Mutations in a minibinder against the Chlamydiaceae Skp-like protein

The target was the Skp-like protein from Chlamydiaceae, with this sequence: MKKLLFSTFLLVLGSTSAAHANLGYVNLKRCLEESDLGKKETEELEAMKQQFVKNAEKIEEELTSIYNKLQDEDYMESLSDSASEELRKKFEDLSGEYNAYQSQYYQSINQSNVKRIQKLIQEVKIAAESVRSKEKLEAILNEEAVLAIAPGTDKTTEIIAILNESFKKQN

The starting design was an 84-residue minibinder: MSLLEEFEEAAERIMPEDFSSRLTPEEKRLLFQKFFNRIVFHLQVEDPDFDDFSPERQRQLIAAGLRLAREQLLAARRRRRRRR

The two are predicted to dock like this:
């Protein structure tokens, strides 16, 4: 009698505890850094940054050329008054263009980064629902909501695997 | 004092006296602002978190950029003098 009740009680407690104990979480930073989608999005953002750097360098080369002329007394003395004034005006105008280019960089990079994060989050939600359903979890949480975690509740690797499978099918 | 004002004071102290001697006061301001914006631009490209750094960390990095800009200017002037 006691042996059978004890065995039945352990089986019921074990099953109930296992079903209620399982929350998962996902590390979005790892999804961005380690998934094929995240790596592609990062490469595209870096290419955009490099193009802005190249264009800024082009403006800066012309500004340096004008600066060198303005500092060259012999060259400036060879110019008419109108040519000298035109050169100084060009220095002012290009300096303003350089500052505006920096603002364009920030605006473009910030907008692209927001889109990159939004795209990643949408794909993570789809992958996380697949893991949640398969493993019968109640929820999968963003790692920011987790102050402490038992081993084995981190679902990031499984989610990344699904992200990579989805990426292959779409590309 | 703003980061730009601190930069301008440092640049006045460390750049060669003839760096801006042929420029008008407005051209000199634009030149210093250009160097400041270039330094900040490159820092932001290399580290997207730069804007979130403490003001002290930002100042240290900008000051290092100013020293590098001075070295590049002096090297370029040595090359020009040799070609003359």
């Amino acid at each position: 009698m006691k042996k059978l009740l004890f065995s039945t009680f352990l089986l019921v407690l074990g099953s109930t505890s296992a079903a209620h104990a399982n929350l998962g979480y996902v590390n979005l930073k790892r999804c961005l850094e380690e998934s094929d989608l995240g790596k592609k999005e990062t490469e595209e953002l870096e290419a955009m940054k490099q193009q802005f750097v190249k264009n800024a360098e082009k403006i800066e080369e012309e500004l340096t050329s004008i600066y060198n002329k303005l500092q060259d007394e012999d060259y400036m003395e060879s110019l008419s008054d109108s040519a000298s004034e035109e050169l100084r005006k060009k220095f002012e105008d290009l300096s303003g263009e350089y500052n505006a280019y920096q603002s364009q960089y920030y605006q473009s990079i910030n907008q692209s980064n927001v889109k990159r994060i939004q795209k990643l989050i949408q794909e993570v939600k789809i992958a996380a629902e697949s893991v949640r359903s398969k493993e019968k979890l109640e929820a999968i949480l963003n790692e920011e909501a987790v102050l402490a975690i038992a081993p084995g509740t981190d679902k990031t690797t499984e989610i990344i695997a699904i992200l990579n499978e989805s990426f292959k099918k779409q590309n | 004092m703003s980061l730009l004002e601190e930069f301008e004071e440092a640049a006045e102290r460390i750049m060669p006296e003839d760096f801006s001697s042929r420029l008008t006061p407005e051209e000199k301001r634009l030149l210093f602002q250009k160097f400041f914006n270039r330094i900040v631009f490159h820092l932001q490209v290399e580290d997207p978190d730069f804007d979130d750094f403490s003001p002290e960390r930002q100042r240290q990095l900008i000051a290092a950029g100013l020293r590098l800009a001075r070295e590049q200017l002096l090297a370029a002037r040595r090359r020009r003098r040799r070609r003359r």

Every structure and outcome here came from a computer prediction, and none was measured in an experiment.

The first candidate paired the binder mutations p.Glu26Asn and p.Val45Ala, both in helix 2, and was predicted to diminish binding relative to the start. Position 26 only grazed target Glu92 with either side chain. Val45 had rested against target Val53 and Tyr105, whereas alanine made no lasting contact, and backbone hydrogen bonds from the binder's loop to target Gln71 also disappeared. Lost hydrophobic packing was a plausible cause, though neither mutation was tested alone. The starting design remained the running best.

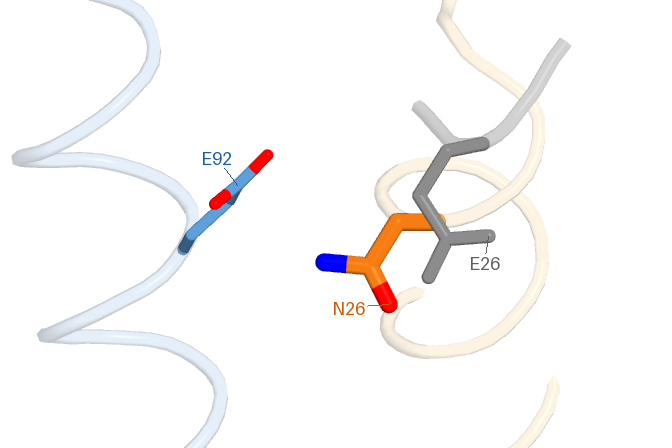
The p.Glu26Asn site beside target Glu92, with the old side chain gray, the new one orange and the target blue. The close-ups each come from a single predicted structure, whose polar contacts are dashed; a bond that most other predictions lack is treated as absent in the text.

Combining p.Arg38Val in helix 2 with p.Arg80Gln in helix 3 was strongly disfavored by the calculation. Arg38 had packed against target Glu60 and Tyr98 and formed a salt bridge with the glutamate, while Arg80 merely brushed target Asn68. The candidate could not be placed reliably. A short, branched valine may have lacked the reach needed at position 38.

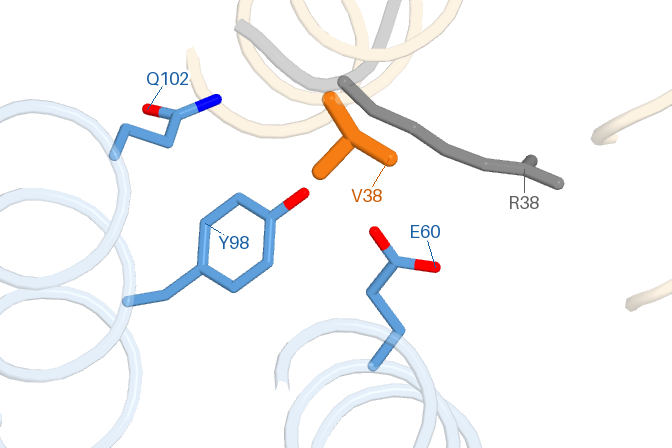
The p.Arg38Val site with target Glu60, Tyr98 and Gln102.

With p.Ser20Tyr and p.Glu27Tyr, the design was far less likely to bind, by the model. Ser20, in the loop before helix 2, had scarcely met target Gln71. Glu27, on the helix, had lain against target Phe91 and formed a salt bridge with target Arg88. No dependable pose emerged, so crowding by the new rings was only a conjecture.

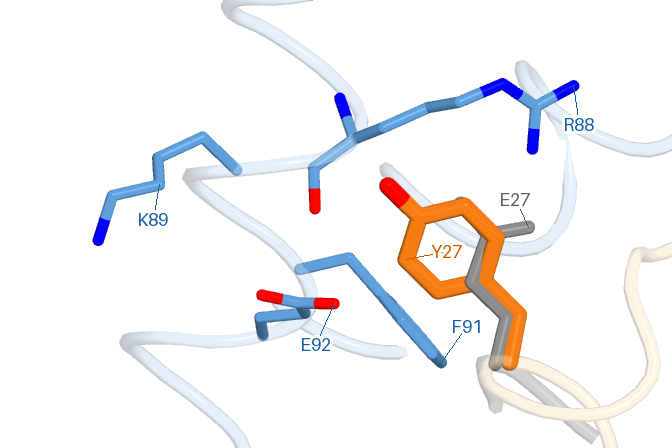
The p.Glu27Tyr site, laid onto the earlier pose, with target Arg88, Lys89, Phe91 and Glu92.

The single loop mutation p.Ser21Asp was predicted to diminish binding sharply. Serine had made only glancing contact with target Gln71, and the candidate had no trustworthy placement. The contacts did not explain so large a loss.

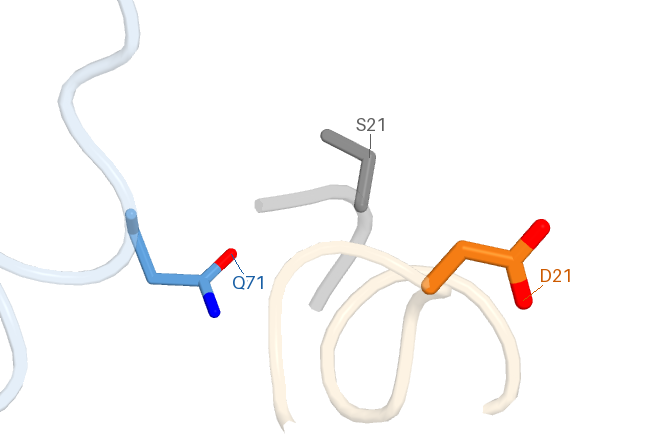
The p.Ser21Asp site next to target Gln71.

In helix 3, p.Arg80Lys left predicted binding about the same and was not kept. Lysine preserved the positive charge but gave up a faint contact with target Asn68, which apparently mattered little.

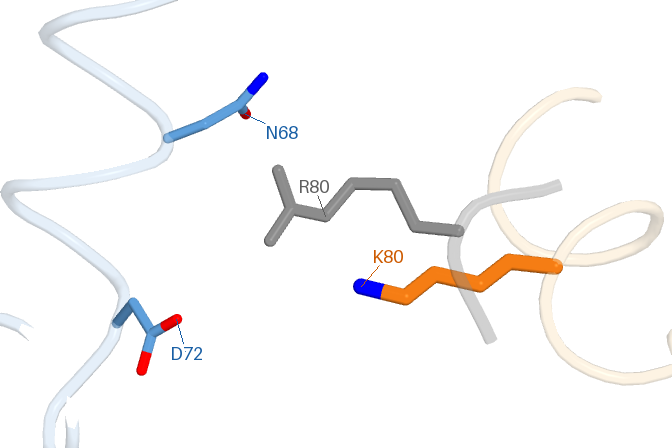
The p.Arg80Lys site with target Asn68 and Asp72.

On its own, p.Arg38Met was disfavored by the calculation. Arginine's packing and salt bridge gave way to marginal contacts with target Glu60, Tyr98 and Gln102. Methionine is long and flexible but uncharged, which suggested that length alone was not enough beside the target's glutamate.

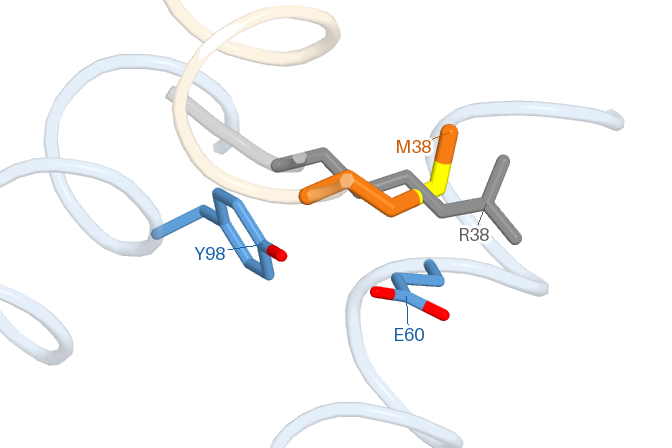
The p.Arg38Met site beside target Glu60 and Tyr98.

The candidate carrying p.Leu30Asn in helix 2 was much less likely to bind, by the model. Leucine had nestled against target Glu92 and Ser95, and with asparagine no convincing complex formed. Even polar target residues offer carbon atoms to pack against, and a polar amide probably covered them poorly.

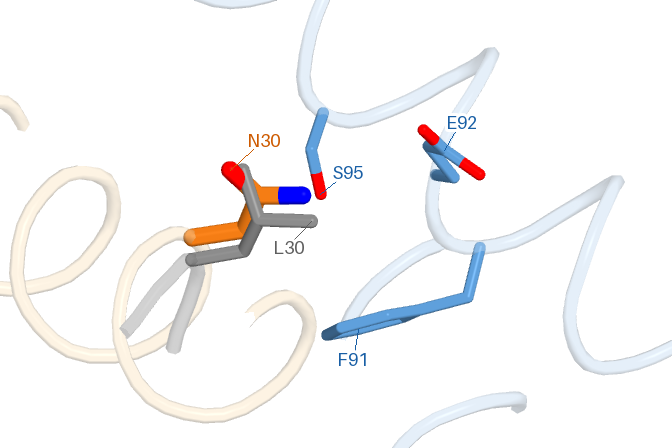
The p.Leu30Asn site with target Phe91, Glu92 and Ser95.

Together, p.Glu27Ser and p.Leu73Ala were predicted to diminish binding. Ser27 still touched target Phe91 but lost target Arg88, and both it and binder Thr24 gained hydrogen bonds to target Glu92. In helix 3, Ala73 lost leucine's slight contact with target Tyr67. The binder's loop also loosened, as Arg22 lost its backbone bond to target Gln71 and Leu23 left target Tyr67. The new bonds apparently did not compensate, though neither mutation could be singled out.

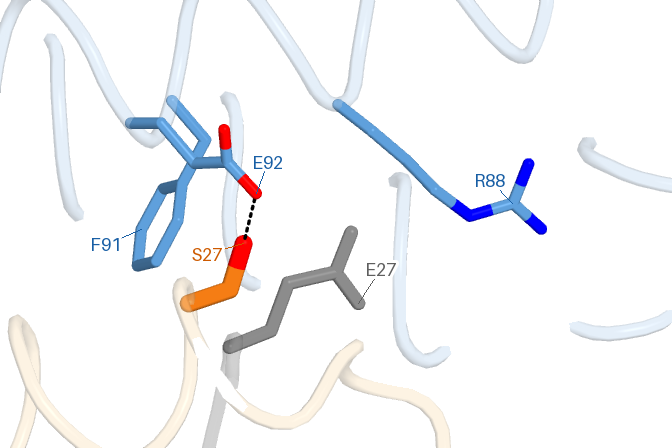
The p.Glu27Ser site among target Arg88, Phe91 and Glu92.

The loop mutations p.Leu23Met and p.Pro48Gln were heavily disfavored by the calculation. Leu23 had sat against target Tyr67 and Leu70, while Pro48 had no persistent target contact. The candidate's pose was too uncertain to interpret. Altered packing or the loss of proline's backbone rigidity could each have contributed.

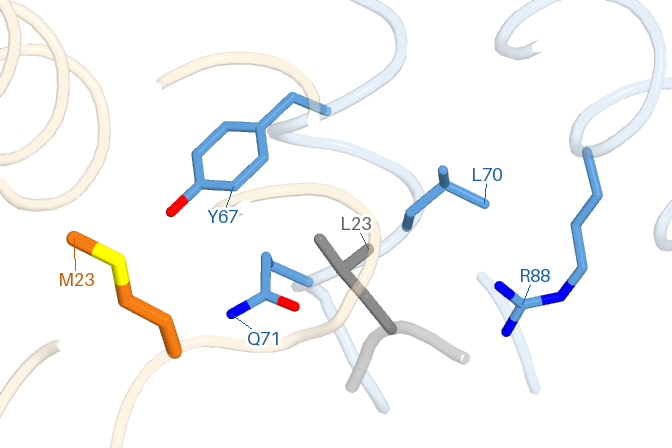
The p.Leu23Met site, laid onto the earlier pose, with target Tyr67, Leu70, Gln71 and Arg88.

Midway along helix 2, p.Lys34Tyr was predicted to boost binding and became the running best. Lysine had formed a salt bridge with target Glu60 and touched target Leu63. Tyrosine packed against both, reached target Tyr98 and made a backbone hydrogen bond with target Asn99. Binder His42 gained a hydrogen bond to target Glu60, while binder Gln44 lost its hold on target Tyr106. A broad aromatic ring seemed to suit this partly hydrophobic patch better than a charge pair did.

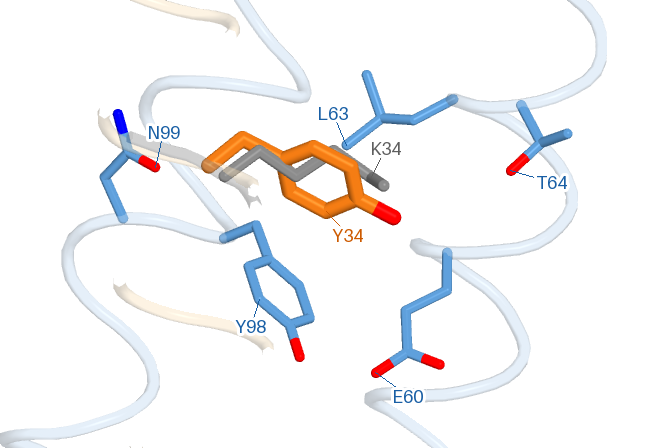
The p.Lys34Tyr site with target Glu60, Leu63, Thr64, Tyr98 and Asn99.

Added to the Tyr34 design, the neighboring mutation p.Gln33Ser made no appreciable difference to predicted binding and was set aside. Glutamine's hydrogen bond to target Asn99 dwindled to a light touch with the shorter serine, so that bond appeared dispensable.

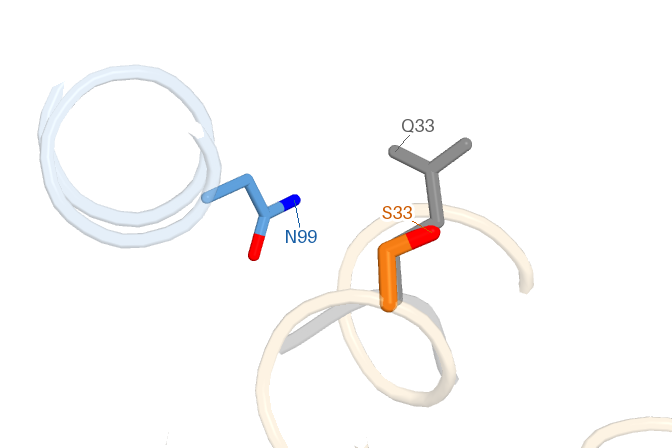
The p.Gln33Ser site beside target Asn99.

A candidate with p.Arg22Tyr and p.Leu23Asn was less likely to bind than the running best, by the model. Tyr22 bonded to and packed against target Gln71 but lacked arginine's salt bridge to target Glu73, and Asn23 lost leucine's hydrophobic packing. The binder shifted, and its Asp18 and Phe19 lost their backbone hydrogen bonds to the target, while its Asp18 and Phe35 found new contacts with target Tyr67. The original pair probably helped hold the loop in place.

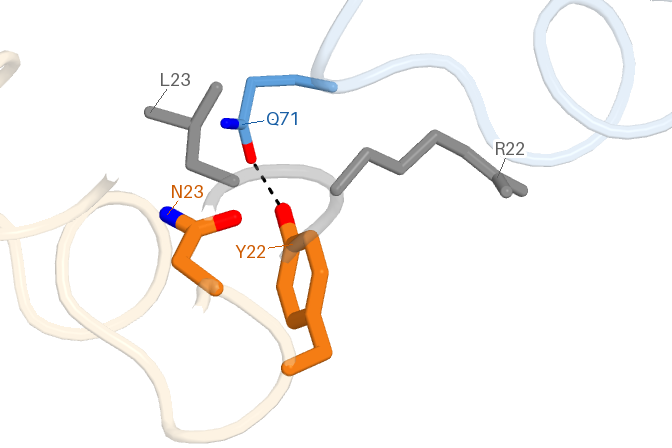
The p.Arg22Tyr and p.Leu23Asn sites near target Gln71, with the old binder laid onto the new pose.

With p.Glu27Leu alone, predicted binding was essentially unchanged, and the running best stood. Leucine gave up the salt bridge to target Arg88 but packed against that residue and target Leu70. Binder Tyr34 and Phe35 gained packing on target Tyr67, while backbone bonds from binder Asp18 and Phe19 vanished. Added nonpolar contact may have offset the polar losses, so the salt bridge seemed replaceable.

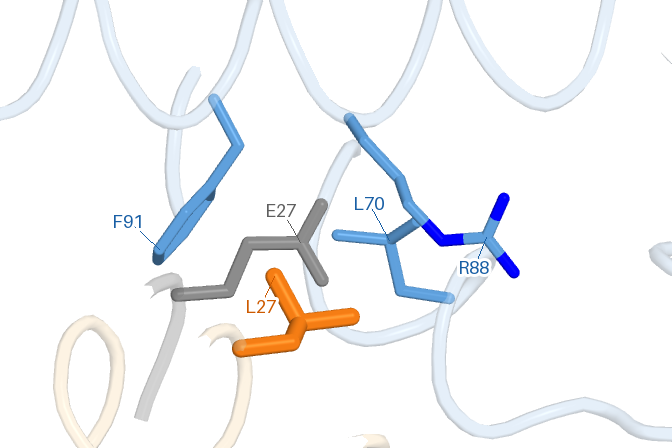
The p.Glu27Leu site with target Leu70, Arg88 and Phe91.

The charge reversal p.Arg38Glu was predicted to diminish binding greatly. In the running best, Arg38 packed against target Glu60 and Tyr98, now without a salt bridge. Glutamate kept that packing but brought a negative charge close to target Glu60, and the loop's backbone bonds to target Gln71 were lost. Repulsion was the likely cause.

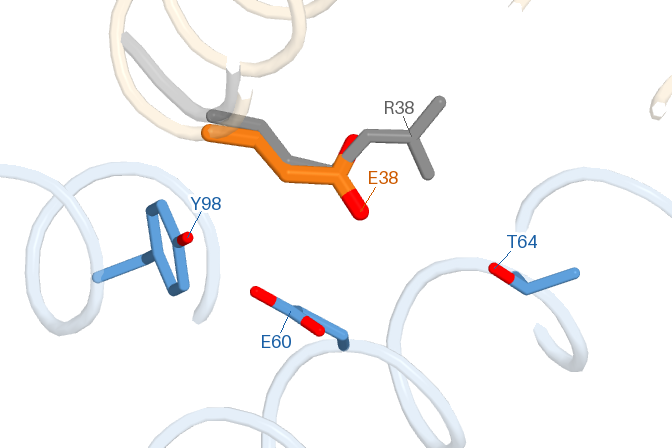
The p.Arg38Glu site with target Glu60, Thr64 and Tyr98.

The helix 2 pair p.Glu27Lys and p.Leu31Trp was strongly disfavored by the calculation. Lys27 put a positive charge beside target Arg88, where the salt bridge had been. Leu31 had packed against target Tyr67 and Phe91, whereas tryptophan engaged only the tyrosine, adding a hydrogen bond. Backbone bonds from the loop were lost as well. Repulsion, excess bulk or both may have been responsible.

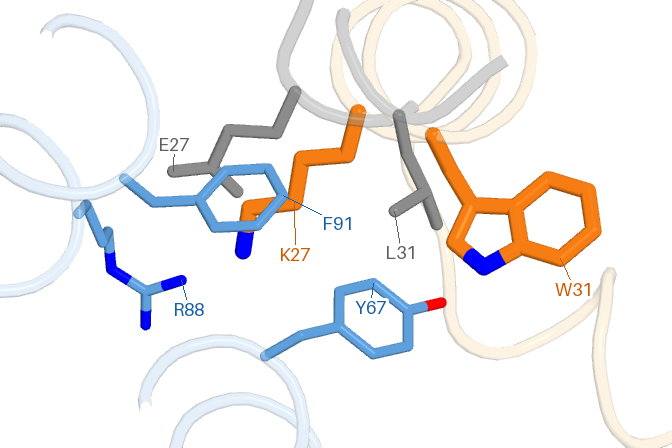
The p.Glu27Lys and p.Leu31Trp sites with target Tyr67, Arg88 and Phe91.

Introducing p.Ser20Thr in the loop and p.Phe35Leu in helix 2 made the design more likely to bind, by the model, and both joined Tyr34 in the running best. Threonine, like serine, only skimmed target Gln71, and neither residue at position 35 held a steady target contact. Binder His42 gained packing against target Glu60, while binder Asp51 lost contact with target Tyr106. These small changes did not clearly explain the gain or show which mutation produced it.

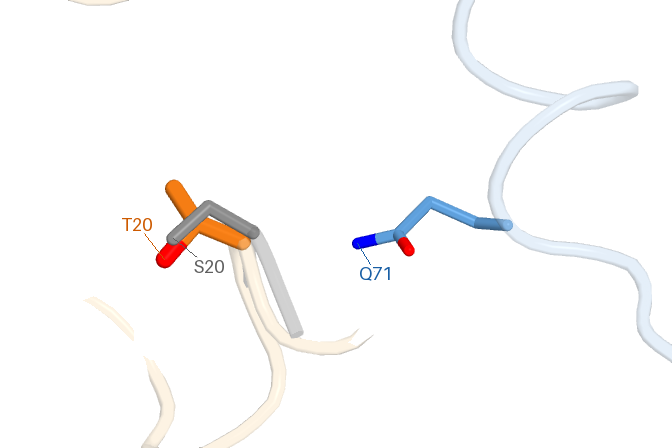
The p.Ser20Thr site next to target Gln71.

On that background, p.Asn37Ser and p.Gln44Leu, both in helix 2, were together neither favored nor disfavored by the calculation and were not retained. Position 37 traded a hydrogen bond with target Asn99 for packing against target Tyr98. Leu44 reached target Tyr106, where glutamine had only grazed target Gln102, and binder Phe41 added contacts with target Phe52 and Tyr101. The extra packing brought no evident benefit.

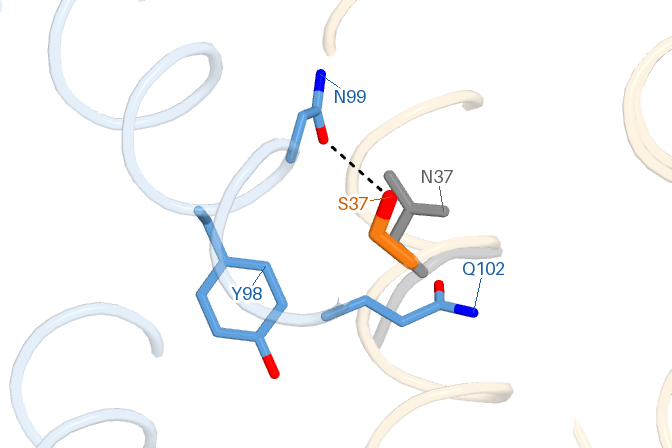
The p.Asn37Ser site with target Tyr98, Asn99 and Gln102.

Tested alone, p.Gln44Leu also left predicted binding about level and was not kept. Leucine settled against target Gln102 and Tyr106, binder Phe41 reached target Tyr101, and binder Asp51 formed a hydrogen bond to target Tyr106. Comparison with the preceding candidate suggested that the serine at position 37 had been roughly neutral too.

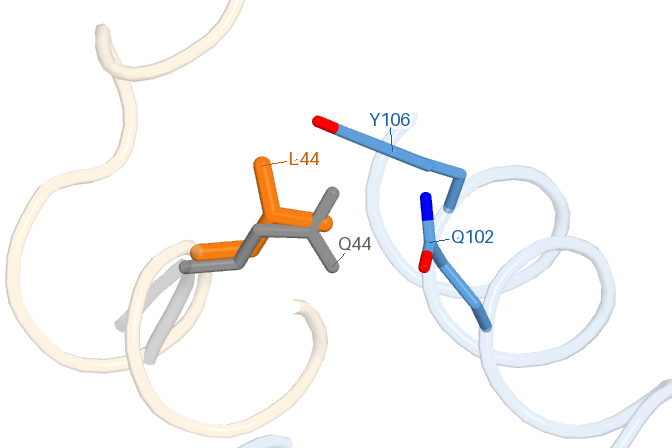
The p.Gln44Leu site beside target Gln102 and Tyr106.

The best design overall carried p.Ser20Thr, p.Lys34Tyr and p.Phe35Leu. By the model, it had a confidently placed interface and was far more likely to bind than the start. Its sequence was: MSLLEEFEEAAERIMPEDFTSRLTPEEKRLLFQYLFNRIVFHLQVEDPDFDDFSPERQRQLIAAGLRLAREQLLAARRRRRRRR

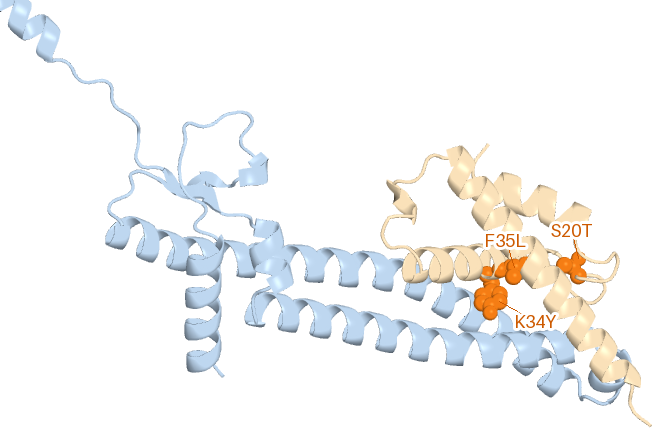
The whole final complex, with the target pale blue, the binder pale orange and the side chains changed by p.Ser20Thr, p.Lys34Tyr and p.Phe35Leu as orange spheres.

The predictions favored a binder that laid helix 2 along the target's helices, supported by the preceding loop. In that loop, Asp18, Phe19 and Arg22 made backbone hydrogen bonds with target Gln71, Phe19 covered target Tyr67, Arg22 paired with target Glu73, and Leu23 met target Leu70. The helix supplied hydrophobic or aromatic side chains: Leu30 against target Glu92 and Ser95, Leu31 against target Tyr67 and Phe91, and Phe41 and Val45 against target Val53 and Tyr105. The clearest single gain was tyrosine at binder position 34, spanning target Glu60, Leu63 and Tyr98. Nearby, arginine was the best residue tried at binder position 38, and binder His42 bonded to target Glu60. Thr20 and Leu35 were favored as a pair.

The calculation accepted glutamate or leucine at binder position 27 and tolerated Ser33, Ser37, Leu44 and Lys80. It disfavored aspartate at position 21, asparagine at 30, and methionine or glutamate at 38. Paired mutations gave less certain warnings against replacing Arg22 or Leu23, shrinking Val45, enlarging Leu31, or setting a positive charge beside target Arg88.